Antibody variants against a virion structural protein

An aspartate, the second of two adjacent in a loop, stands out at this site on a virion structural protein, giving an acidic edge to strands rich in threonine. The binder is an antibody Fv. All structures and outcomes here are computed from a model, so they are plausible but untested by experiment.

Target sequence: MANVFKLATKANVGVTTVGIYTAPLATTTTIIGITLANISGSGINVAVGITRATADDVSILKNVPIPQGSSLEFMNGNKLVLEATDTLTATSDVSASLDVSVTLLEMT

Starting design: VH: QVQLVQSGAEVKKPGASVKVSCKASGYNATRYNMHWVRQAPGQGLEWMGYIKPSNGETKYNEKFKGKATMTSDTSASTAYMELSSLRSDDTAVYYCARSISEYNNLLVYWGQGTTVTVSS VL: DIVMTQSPSTLSASVGDRVTITCKASQSINDWLAWYQQKPGKAPKLLISDADNLASGVPSRFSGSGSGTEFTLTISSLQPDDFATYFCQQYDDDSWTFGQGTKLEIK

Backbone model:
């Protein structure tokens, strides 16, 4: 059994939904924190979701505003657990406007 | 258990077409992307394109636009790749490979490969 | 498109040797890099994902390292079963490019 802390990042997230992190095969991942930084010159609206093999996609955040020059961290001590192949996704309504950082623990 | 089983070897003449199938089992086909990868004899791996079974969206390597057509039949859990106007340099093994998720295209499961031989 | 360049093209080694294969990306791909092993007549097999994450069932003598543009695959003590061709692949952008491959042969 191995426990590994990692940082997953994706820069310049825009209007196309992208995968930020996927739990590897044979891995259970605890998401410790998610930081969403607006790097644009305007306010943006962002979404964070999860896609799963065995269930419908779910939104964690949908249409959430982040003001110019601001960031959002929304975990507030709650833990999100990803099972193998679950993918954390992000989208912004403005091209190349969102940096995403995810602190996580992989347990094998 | 995830399995990708491809159709059998094909021998074709120049100018013909071929349609290779890739039947998937052990997962919900609409939650993953199916990629196609070519390997000419003695050569490396070459990405050809993918299809998203969830919505039919495709993306092709520019080299194969007009040559390859990728489709899926979600009720049969089967992806297809058709090659048109075959030439001798289309002789290769063609693999299907499945992504780890819809938004992460790490290729984790591979079909056994389909040998297509184009000879006069 | 992101070009992936492997070196060496061919590597001769003996059982018990430590071997290193290098893969360079033409631009940063963070850690979105996989290593595959392929034996003649067989499909590629995933060895490593995310540059350093060993796939299930792969022996611990295999390891990966690197980030950004330069990556390595290391086999710490070569076994007879390890003679194969190795490919890197990036899955960061939508070109999904493979390296040219490294053939690992018995010396």
């Amino acid at each position: 059994m191995a426990n590994v802390f990692k940082l997953a990042t994706k820069a310049n997230v825009g209007v196309t939904t992208v995968g930020i992190y996927t739990a590897p095969l044979a891995t259970t991942t605890t998401i410790i924190g998610i930081t969403l930084a607006n790097i644009s010159g305007s306010g943006i609206n962002v979404a964070v979701g999860i896609t799963r093999a065995t269930a419908d996609d779910v939104s964690i955040l949908k249409n959430v505003p982040i003001p110019q020059g601001s960031s959002l961290e929304f975990m507030n001590g709650n833990k999100l657990v990803l099972e193998a192949t679950d993918t954390l996704t992000a989208t912004s309504d403005v091209s190349a406007s969102l940096d995403v950082s995810v602190t996580l623990l992989e347990m094998t | 258990q995830v399995q990708l089983v491809q159709s059998g070897a094909e021998v074709k003449k120049p100018g013909a077409s071929v349609k290779v199938s890739c039947k998937a089992s052990g997962y919900n086909a609409t939650r993953y992307n199916m990629h196609w990868v070519r390997q000419a004899p003695g050569q490396g791996l070459e990405w050809m394109g993918y299809i998203k079974p969830s919505n039919g969206e495709t993306k092709y390597n520019e080299k194969f636009k007009g040559k390859a057509t990728m489709t899926s039949d979600t009720s049969a859990s089967t992806a297809y790749m058709e090659l048109s106007s075959l030439r001798s340099d289309d002789t290769a093994v063609y693999y299907c490979a499945r992504s780890i998720s819809e938004y992460n295209n790490l290729l984790v499961y591979w079909g056994q490969g389909t040998t297509v031989t184009v000879s006069s | 498109d992101i070009v992936m360049t492997q070196s060496p093209s061919t590597l001769s080694a003996s059982v018990g040797d430590r071997v290193t294969i290098t893969c360079k990306a033409s631009q940063s791909i963070n850690d979105w890099l996989a290593w595959y092993q392929q034996k003649p007549g067989k499909a590629p097999k995933l060895l490593i994902s995310d540059a350093d994450n060993l796939a299930s069932g792969v022996p611990s003598r295999f390891s990966g390292s690197g980030s950004g543009t330069e990556f390595t695959l290391t086999i710490s003590s070569l076994q007879p079963d390890d003679f194969a061709t190795y490919f890197c692949q990036q899955y960061d952008d939508d070109s999904w490019t493979f390296g040219q491959g490294t053939k690992l042969e018995i010396k």

Numbering runs sequentially along each chain, following no antibody scheme. Binder residues are marked heavy-chain or light-chain. Each round mutates the working design, the best variant so far, and is compared with it.

Round 1. Heavy-chain p.Ile100Leu and p.Tyr103Thr are combined with light-chain p.Asn53Gln, and predicted affinity falls sharply. In the starting CDR-H3, heavy-chain Ile100 rests against target Thr22 and Thr85, and heavy-chain Tyr103 covers target Thr17, Thr51 and Thr89. Light-chain Asn53, in CDR-L2, meets target Pro24. The variant has no reliable modelled placement. Disturbed packing over the threonines is a likely cause, but no single mutation can be blamed, and none is kept.

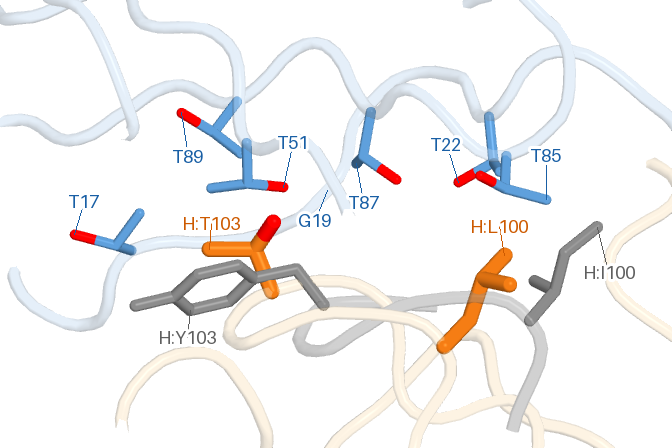
Heavy-chain p.Tyr103Thr and p.Ile100Leu near target Thr17, Thr22, Thr51, Thr85 and Thr89, with old side chains gray, new ones orange and target residues blue. In every panel, a dashed line is a polar contact in that particular model; a bond that most other predictions lack is treated as absent in the text.

Round 2. Heavy-chain p.Ile100Ala and p.Tyr109Arg, both in CDR-H3, bring a steep fall in predicted affinity. Alanine removes most of the side chain that met target Thr22 and Thr85, while arginine puts a charge where tyrosine grazed target Leu25. Either could spoil nonpolar contact, though the complex is too uncertain to show how. The starting design stays.

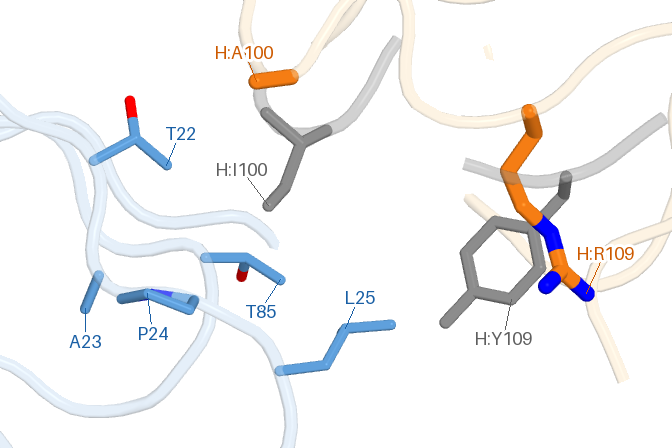
Heavy-chain p.Ile100Ala and p.Tyr109Arg with target Thr22, Leu25 and Thr85.

Round 3. With heavy-chain p.Arg31Gly and p.Ser101Lys, predicted affinity falls a long way. The CDR-H1 arginine forms salt bridges with target Asp56 and Asp57 and a hydrogen bond to the backbone of target Ala55; the CDR-H3 serine hydrogen-bonds to target Thr87. Glycine has no side chain to reach the acidic loop, and lysine may be too long for the serine's place. No dependable pose emerges, and the pair is dropped.

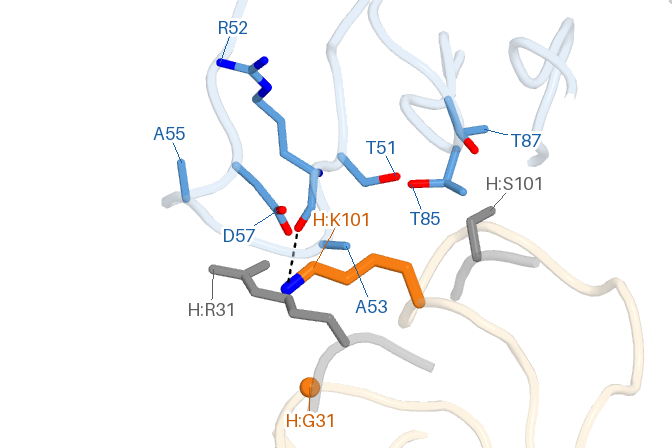
Heavy-chain p.Ser101Lys and p.Arg31Gly with target Ala55, Asp57 and Thr87.

Round 4. Heavy-chain p.Arg31Lys is made alone, and predicted affinity rises. Lysine retains the salt bridge to target Asp57 and the bond to the Ala55 backbone. It gives up target Asp56, but adds a hydrogen bond to the backbone of target Arg52 and lies against Ala53. Its compact charged tip seems to fit this loop better, even though light-chain Asn30 loses its hydrogen bonds to target Thr9. The mutation enters the working design.

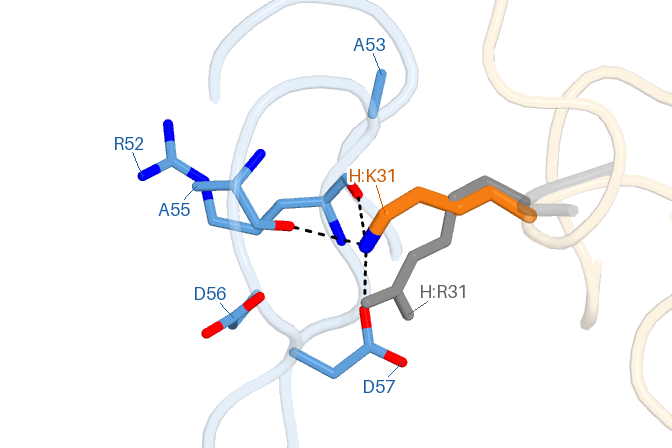
Heavy-chain p.Arg31Lys beside target Arg52, Ala53, Ala55, Asp56 and Asp57.

Round 5. Heavy-chain p.Ala29Phe and p.Ser54Lys together raise predicted affinity. In CDR-H2, the lysine forms a salt bridge with target Asp57 where serine had no lasting contact. Heavy-chain position 29, in CDR-H1, has none before or after, but nearby heavy-chain Tyr32 gains a hydrogen bond to target Thr85. Added positive charge and a reshaped loop are both plausible contributors. Both mutations are carried forward.

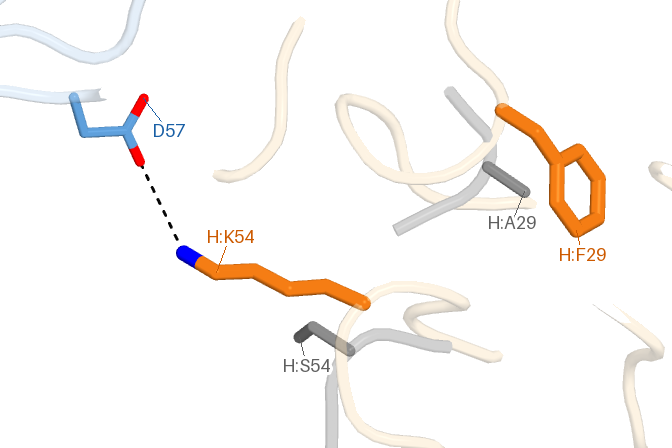
Heavy-chain p.Ser54Lys and p.Ala29Phe with target Asp57.

Round 6. Heavy-chain p.Lys31Asn, p.Ile100Gln and p.Ser101Asn are introduced together. Predicted affinity falls heavily, and the antibody cannot be placed with confidence. The amides remove a charge facing target Asp57, add polarity against target Thr22 and Thr85, and replace the small hydroxyl bonded to target Thr87. Their separate costs are unknown, and all are discarded.

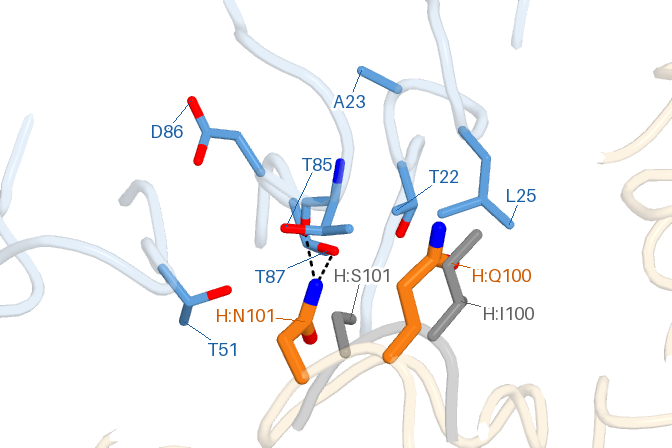
Heavy-chain p.Ile100Gln and p.Ser101Asn near target Thr22, Thr85 and Thr87.

Round 7. Light-chain p.Asn53Ile lowers predicted affinity. In the working design the asparagine only brushes target Lys6 and Pro24. Isoleucine settles against that proline, and heavy-chain Ile100 gains contact with target Leu25, but heavy-chain Tyr32 loses its hydrogen bond to target Thr85. The extra nonpolar contact may come at the price of a shifted fit elsewhere. Asparagine stays.

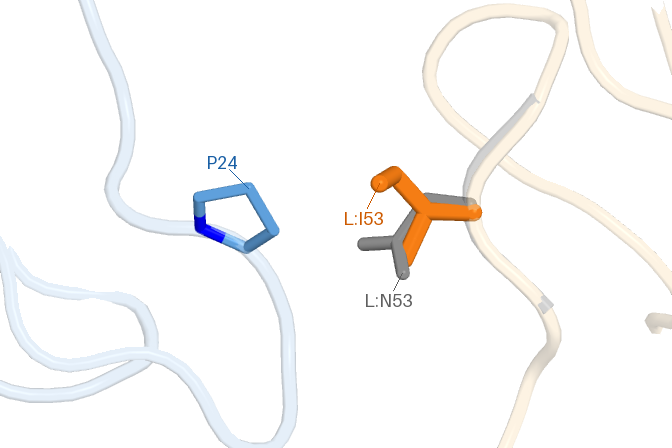
Light-chain p.Asn53Ile beside target Pro24, with the old binder laid onto the new pose.

Round 8. Pairing heavy-chain p.Ile100Gln with p.Ser101Tyr produces a large fall in predicted affinity. A polar amide replaces the branched hydrocarbon over target Thr22 and Thr85, and a bulky ring replaces the serine at target Thr87. Crowding or poorer packing could be responsible, but there is no trustworthy pose to inspect. The working design is unchanged.

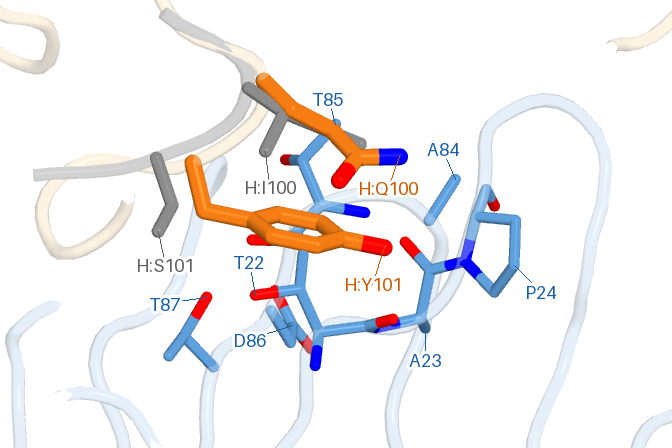
Heavy-chain p.Ser101Tyr and p.Ile100Gln near target Thr22, Thr85 and Thr87, with the variant laid onto the earlier design's pose.

Round 9. After heavy-chain p.Lys31Tyr, predicted affinity falls. Tyrosine lies along target Thr51, Arg52 and Ala53, hydrogen-bonding to the Thr51 side chain and the backbones of Thr51 and Thr85. Gone are the lysine's salt bridge to target Asp57 and its bonds to the Arg52 and Ala55 backbones. Heavy-chain Tyr32 also trades its bond to target Thr85 for contact with Ala53. This loop appears to prefer a positive charge even to a well-engaged ring, and lysine is retained.

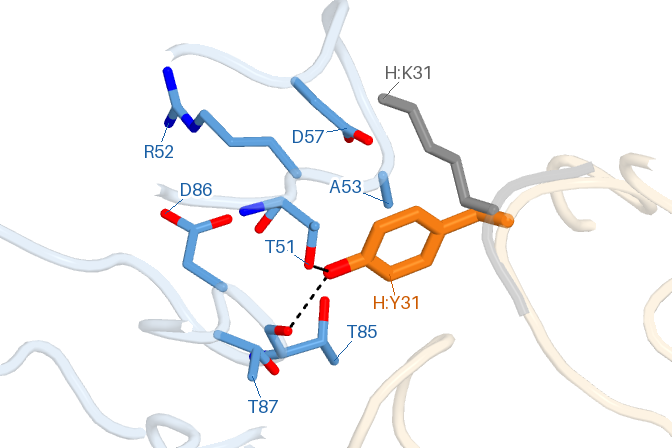
Heavy-chain p.Lys31Tyr among target Thr51, Arg52, Ala53, Asp57 and Thr85.

Round 10. Light-chain p.Trp32Leu and p.Asn53Trp send predicted affinity far down. In CDR-L1, the original tryptophan lies over target Gly19, whereas leucine makes no persistent contact. The new CDR-L2 tryptophan reaches target Pro24 and Thr108. A broad ring suits the exposed backbone at a glycine, so its loss may matter, although replacing light-chain Asn53 is also costly in round 7. Neither mutation is adopted.

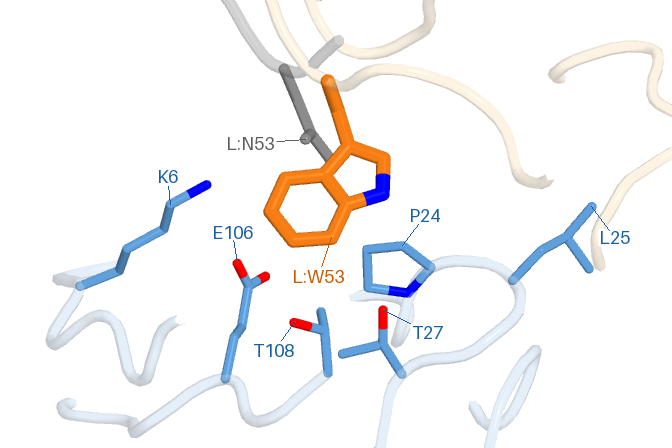
Light-chain p.Asn53Trp with target Lys6, Pro24 and Thr108.

Round 11. Heavy-chain p.Tyr103His accompanies light-chain p.Asp52Thr, and predicted affinity falls. Histidine preserves contact with target Thr17 and Thr89 and the backbone-to-backbone hydrogen bond with Gly19. It adds a bond to the target Thr17 backbone but no longer covers Thr51. Light-chain position 52, in CDR-L2, has no stable contact with either residue at this stage. The smaller ring is a plausible but unisolated cause, and both mutations are left behind.

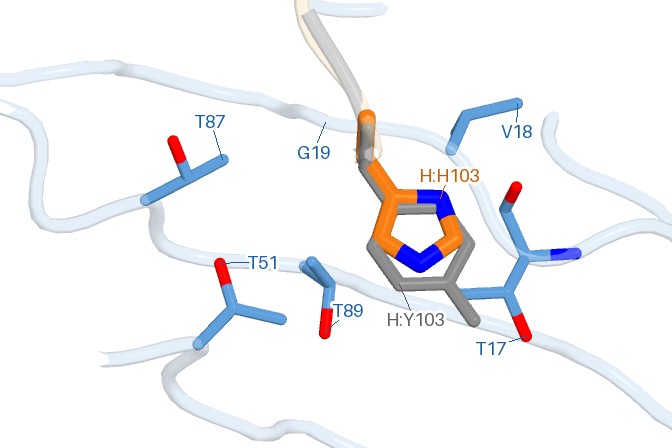
Heavy-chain p.Tyr103His with target Thr17, Gly19, Thr51 and Thr89.

Round 12. With light-chain p.Asn30Gln, p.Ala55Gln and p.Trp96Pro, predicted affinity rises. In CDR-L1, a hydrogen bond to the backbone of target Thr9 gives way to glancing contact with Thr9 and Lys10. The CDR-L2 glutamine just reaches target Leu25, which alanine did not, and neither tryptophan nor proline in CDR-L3 steadily engages the target. Heavy-chain Tyr103 loses its backbone bond with target Gly19. These contacts do not explain the gain. All three mutations join the working design.

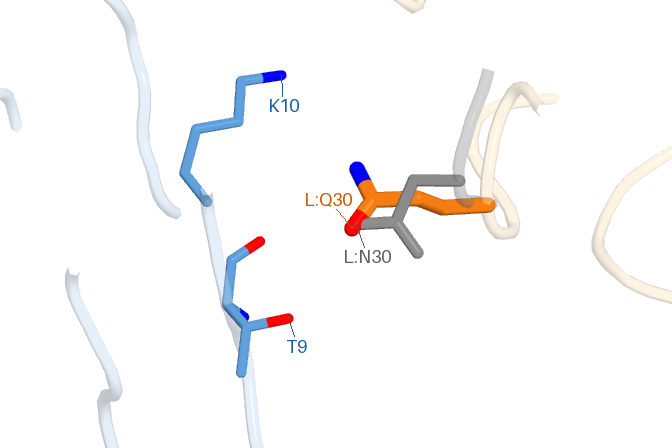
Light-chain p.Asn30Gln beside target Thr9 and Lys10.

Round 13. Heavy-chain p.Arg98Tyr, at the base of CDR-H3, makes predicted affinity fall. Arginine has only marginal contact with target Thr85, and tyrosine has no consistent partner on the target. So small a change explains little; the arginine may instead support the shape of its own loop. It remains in place.

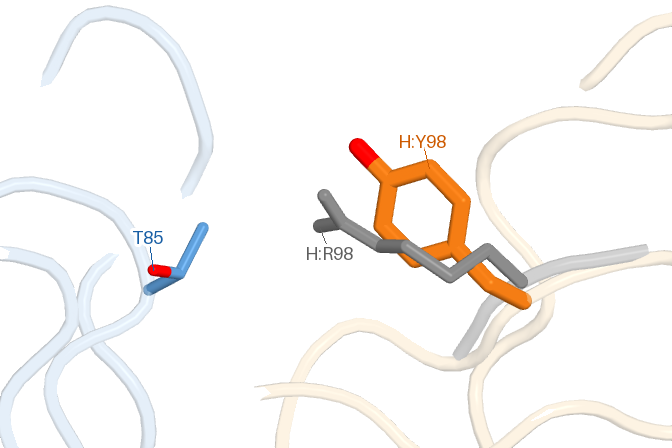
Heavy-chain p.Arg98Tyr with target Thr85.

Round 14. Heavy-chain p.Arg98Thr is coupled with light-chain p.Gln55Val, and predicted affinity falls steeply. Threonine loses the faint contact with target Thr85, while valine, like glutamine, skims target Leu25. Elsewhere, heavy-chain Lys31 meets target Ala53, light-chain Asp31 forms a salt bridge with target Lys6, and light-chain Asp50 meets target Pro24, but heavy-chain Tyr32 loses its bond to target Thr85. These scattered shifts would fit a structural role for the arginine, without proving one. The pair is set aside.

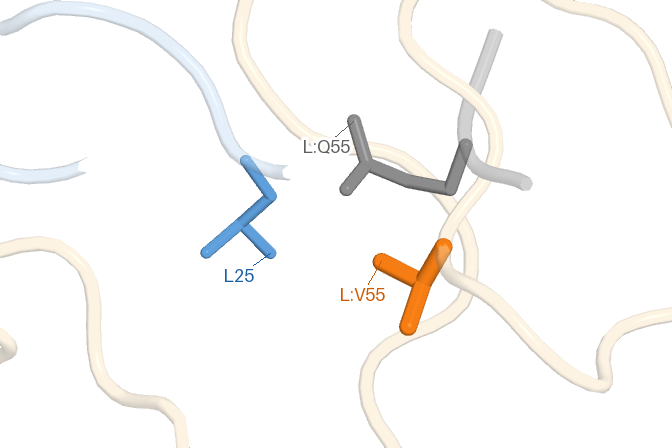
Light-chain p.Gln55Val beside target Leu25.

Round 15. Heavy-chain p.Tyr103Asn, on its own, causes a large fall in predicted affinity and leaves the binding pose unresolved. A short amide presumably cannot span target Thr17, Thr51 and Thr89 as the ring does. This agrees with the large loss in the threonine variant and the milder one in the histidine variant, though both carry other mutations. Tyrosine is kept.

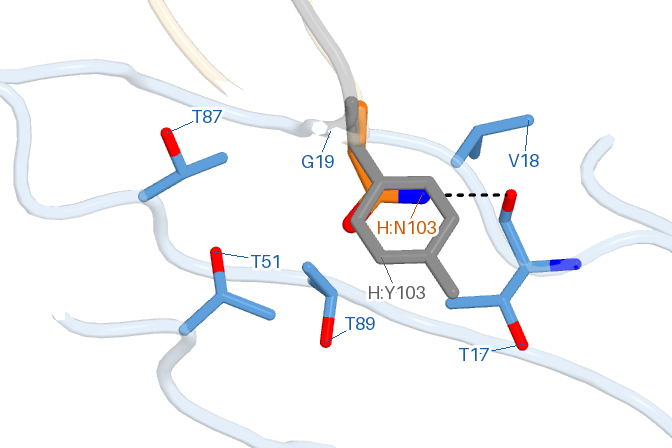
Heavy-chain p.Tyr103Asn near target Thr17, Thr51 and Thr89.

The best design overall is that of round 12, with predicted affinity far above the start. It carries heavy-chain p.Ala29Phe, p.Arg31Lys and p.Ser54Lys, and light-chain p.Asn30Gln, p.Ala55Gln and p.Trp96Pro.

Final design: VH: QVQLVQSGAEVKKPGASVKVSCKASGYNFTKYNMHWVRQAPGQGLEWMGYIKPKNGETKYNEKFKGKATMTSDTSASTAYMELSSLRSDDTAVYYCARSISEYNNLLVYWGQGTTVTVSS VL: DIVMTQSPSTLSASVGDRVTITCKASQSIQDWLAWYQQKPGKAPKLLISDADNLQSGVPSRFSGSGSGTEFTLTISSLQPDDFATYFCQQYDDDSPTFGQGTKLEIK

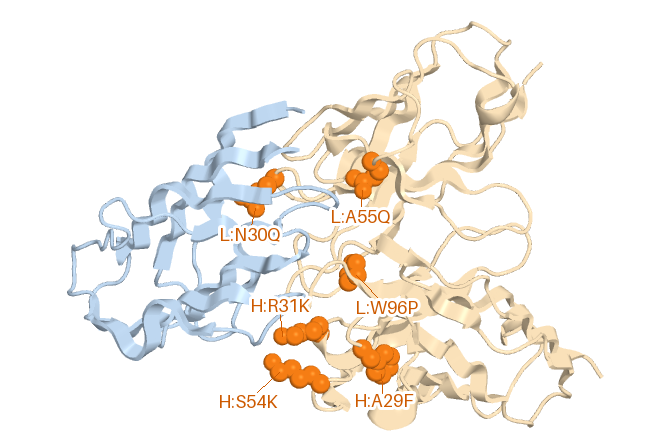
The whole final complex, with the target pale blue, the binder pale orange and side chains that differ from the start as orange spheres.

The predictions favor a CDR-H3 fitted closely to the threonine-rich strands. In the confidently modelled final interface, heavy-chain Tyr103 spreads a large aromatic ring over target Thr17, Thr51 and Thr89. Heavy-chain Ile100 offers a branched nonpolar side chain to target Thr22 and Thr85, and heavy-chain Ser101 a small hydroxyl to target Thr87, though both are varied only in combinations. At the acidic loop, heavy-chain position 31 does best with lysine, which pairs with target Asp57 and bonds to the nearby backbone. The salt bridge from heavy-chain Lys54 is not among the final contacts.

Several supporting contacts are untested: heavy-chain Tyr32 with target Thr85, heavy-chain Asn104 with target Thr22, heavy-chain Val108 with target Leu25, and light-chain Asp92 with target Lys10. So is the possible repulsion between heavy-chain Glu102 and target Asp57.

The predictions also favor keeping heavy-chain Arg98, light-chain Asn53 and, less certainly, light-chain Trp32, which ends up against target Ile20. They argue against shrinking the ring at heavy-chain 103, enlarging heavy-chain 101, removing the charge at heavy-chain 31 or putting a hydrophobic residue at light-chain 53, even where new contacts appear.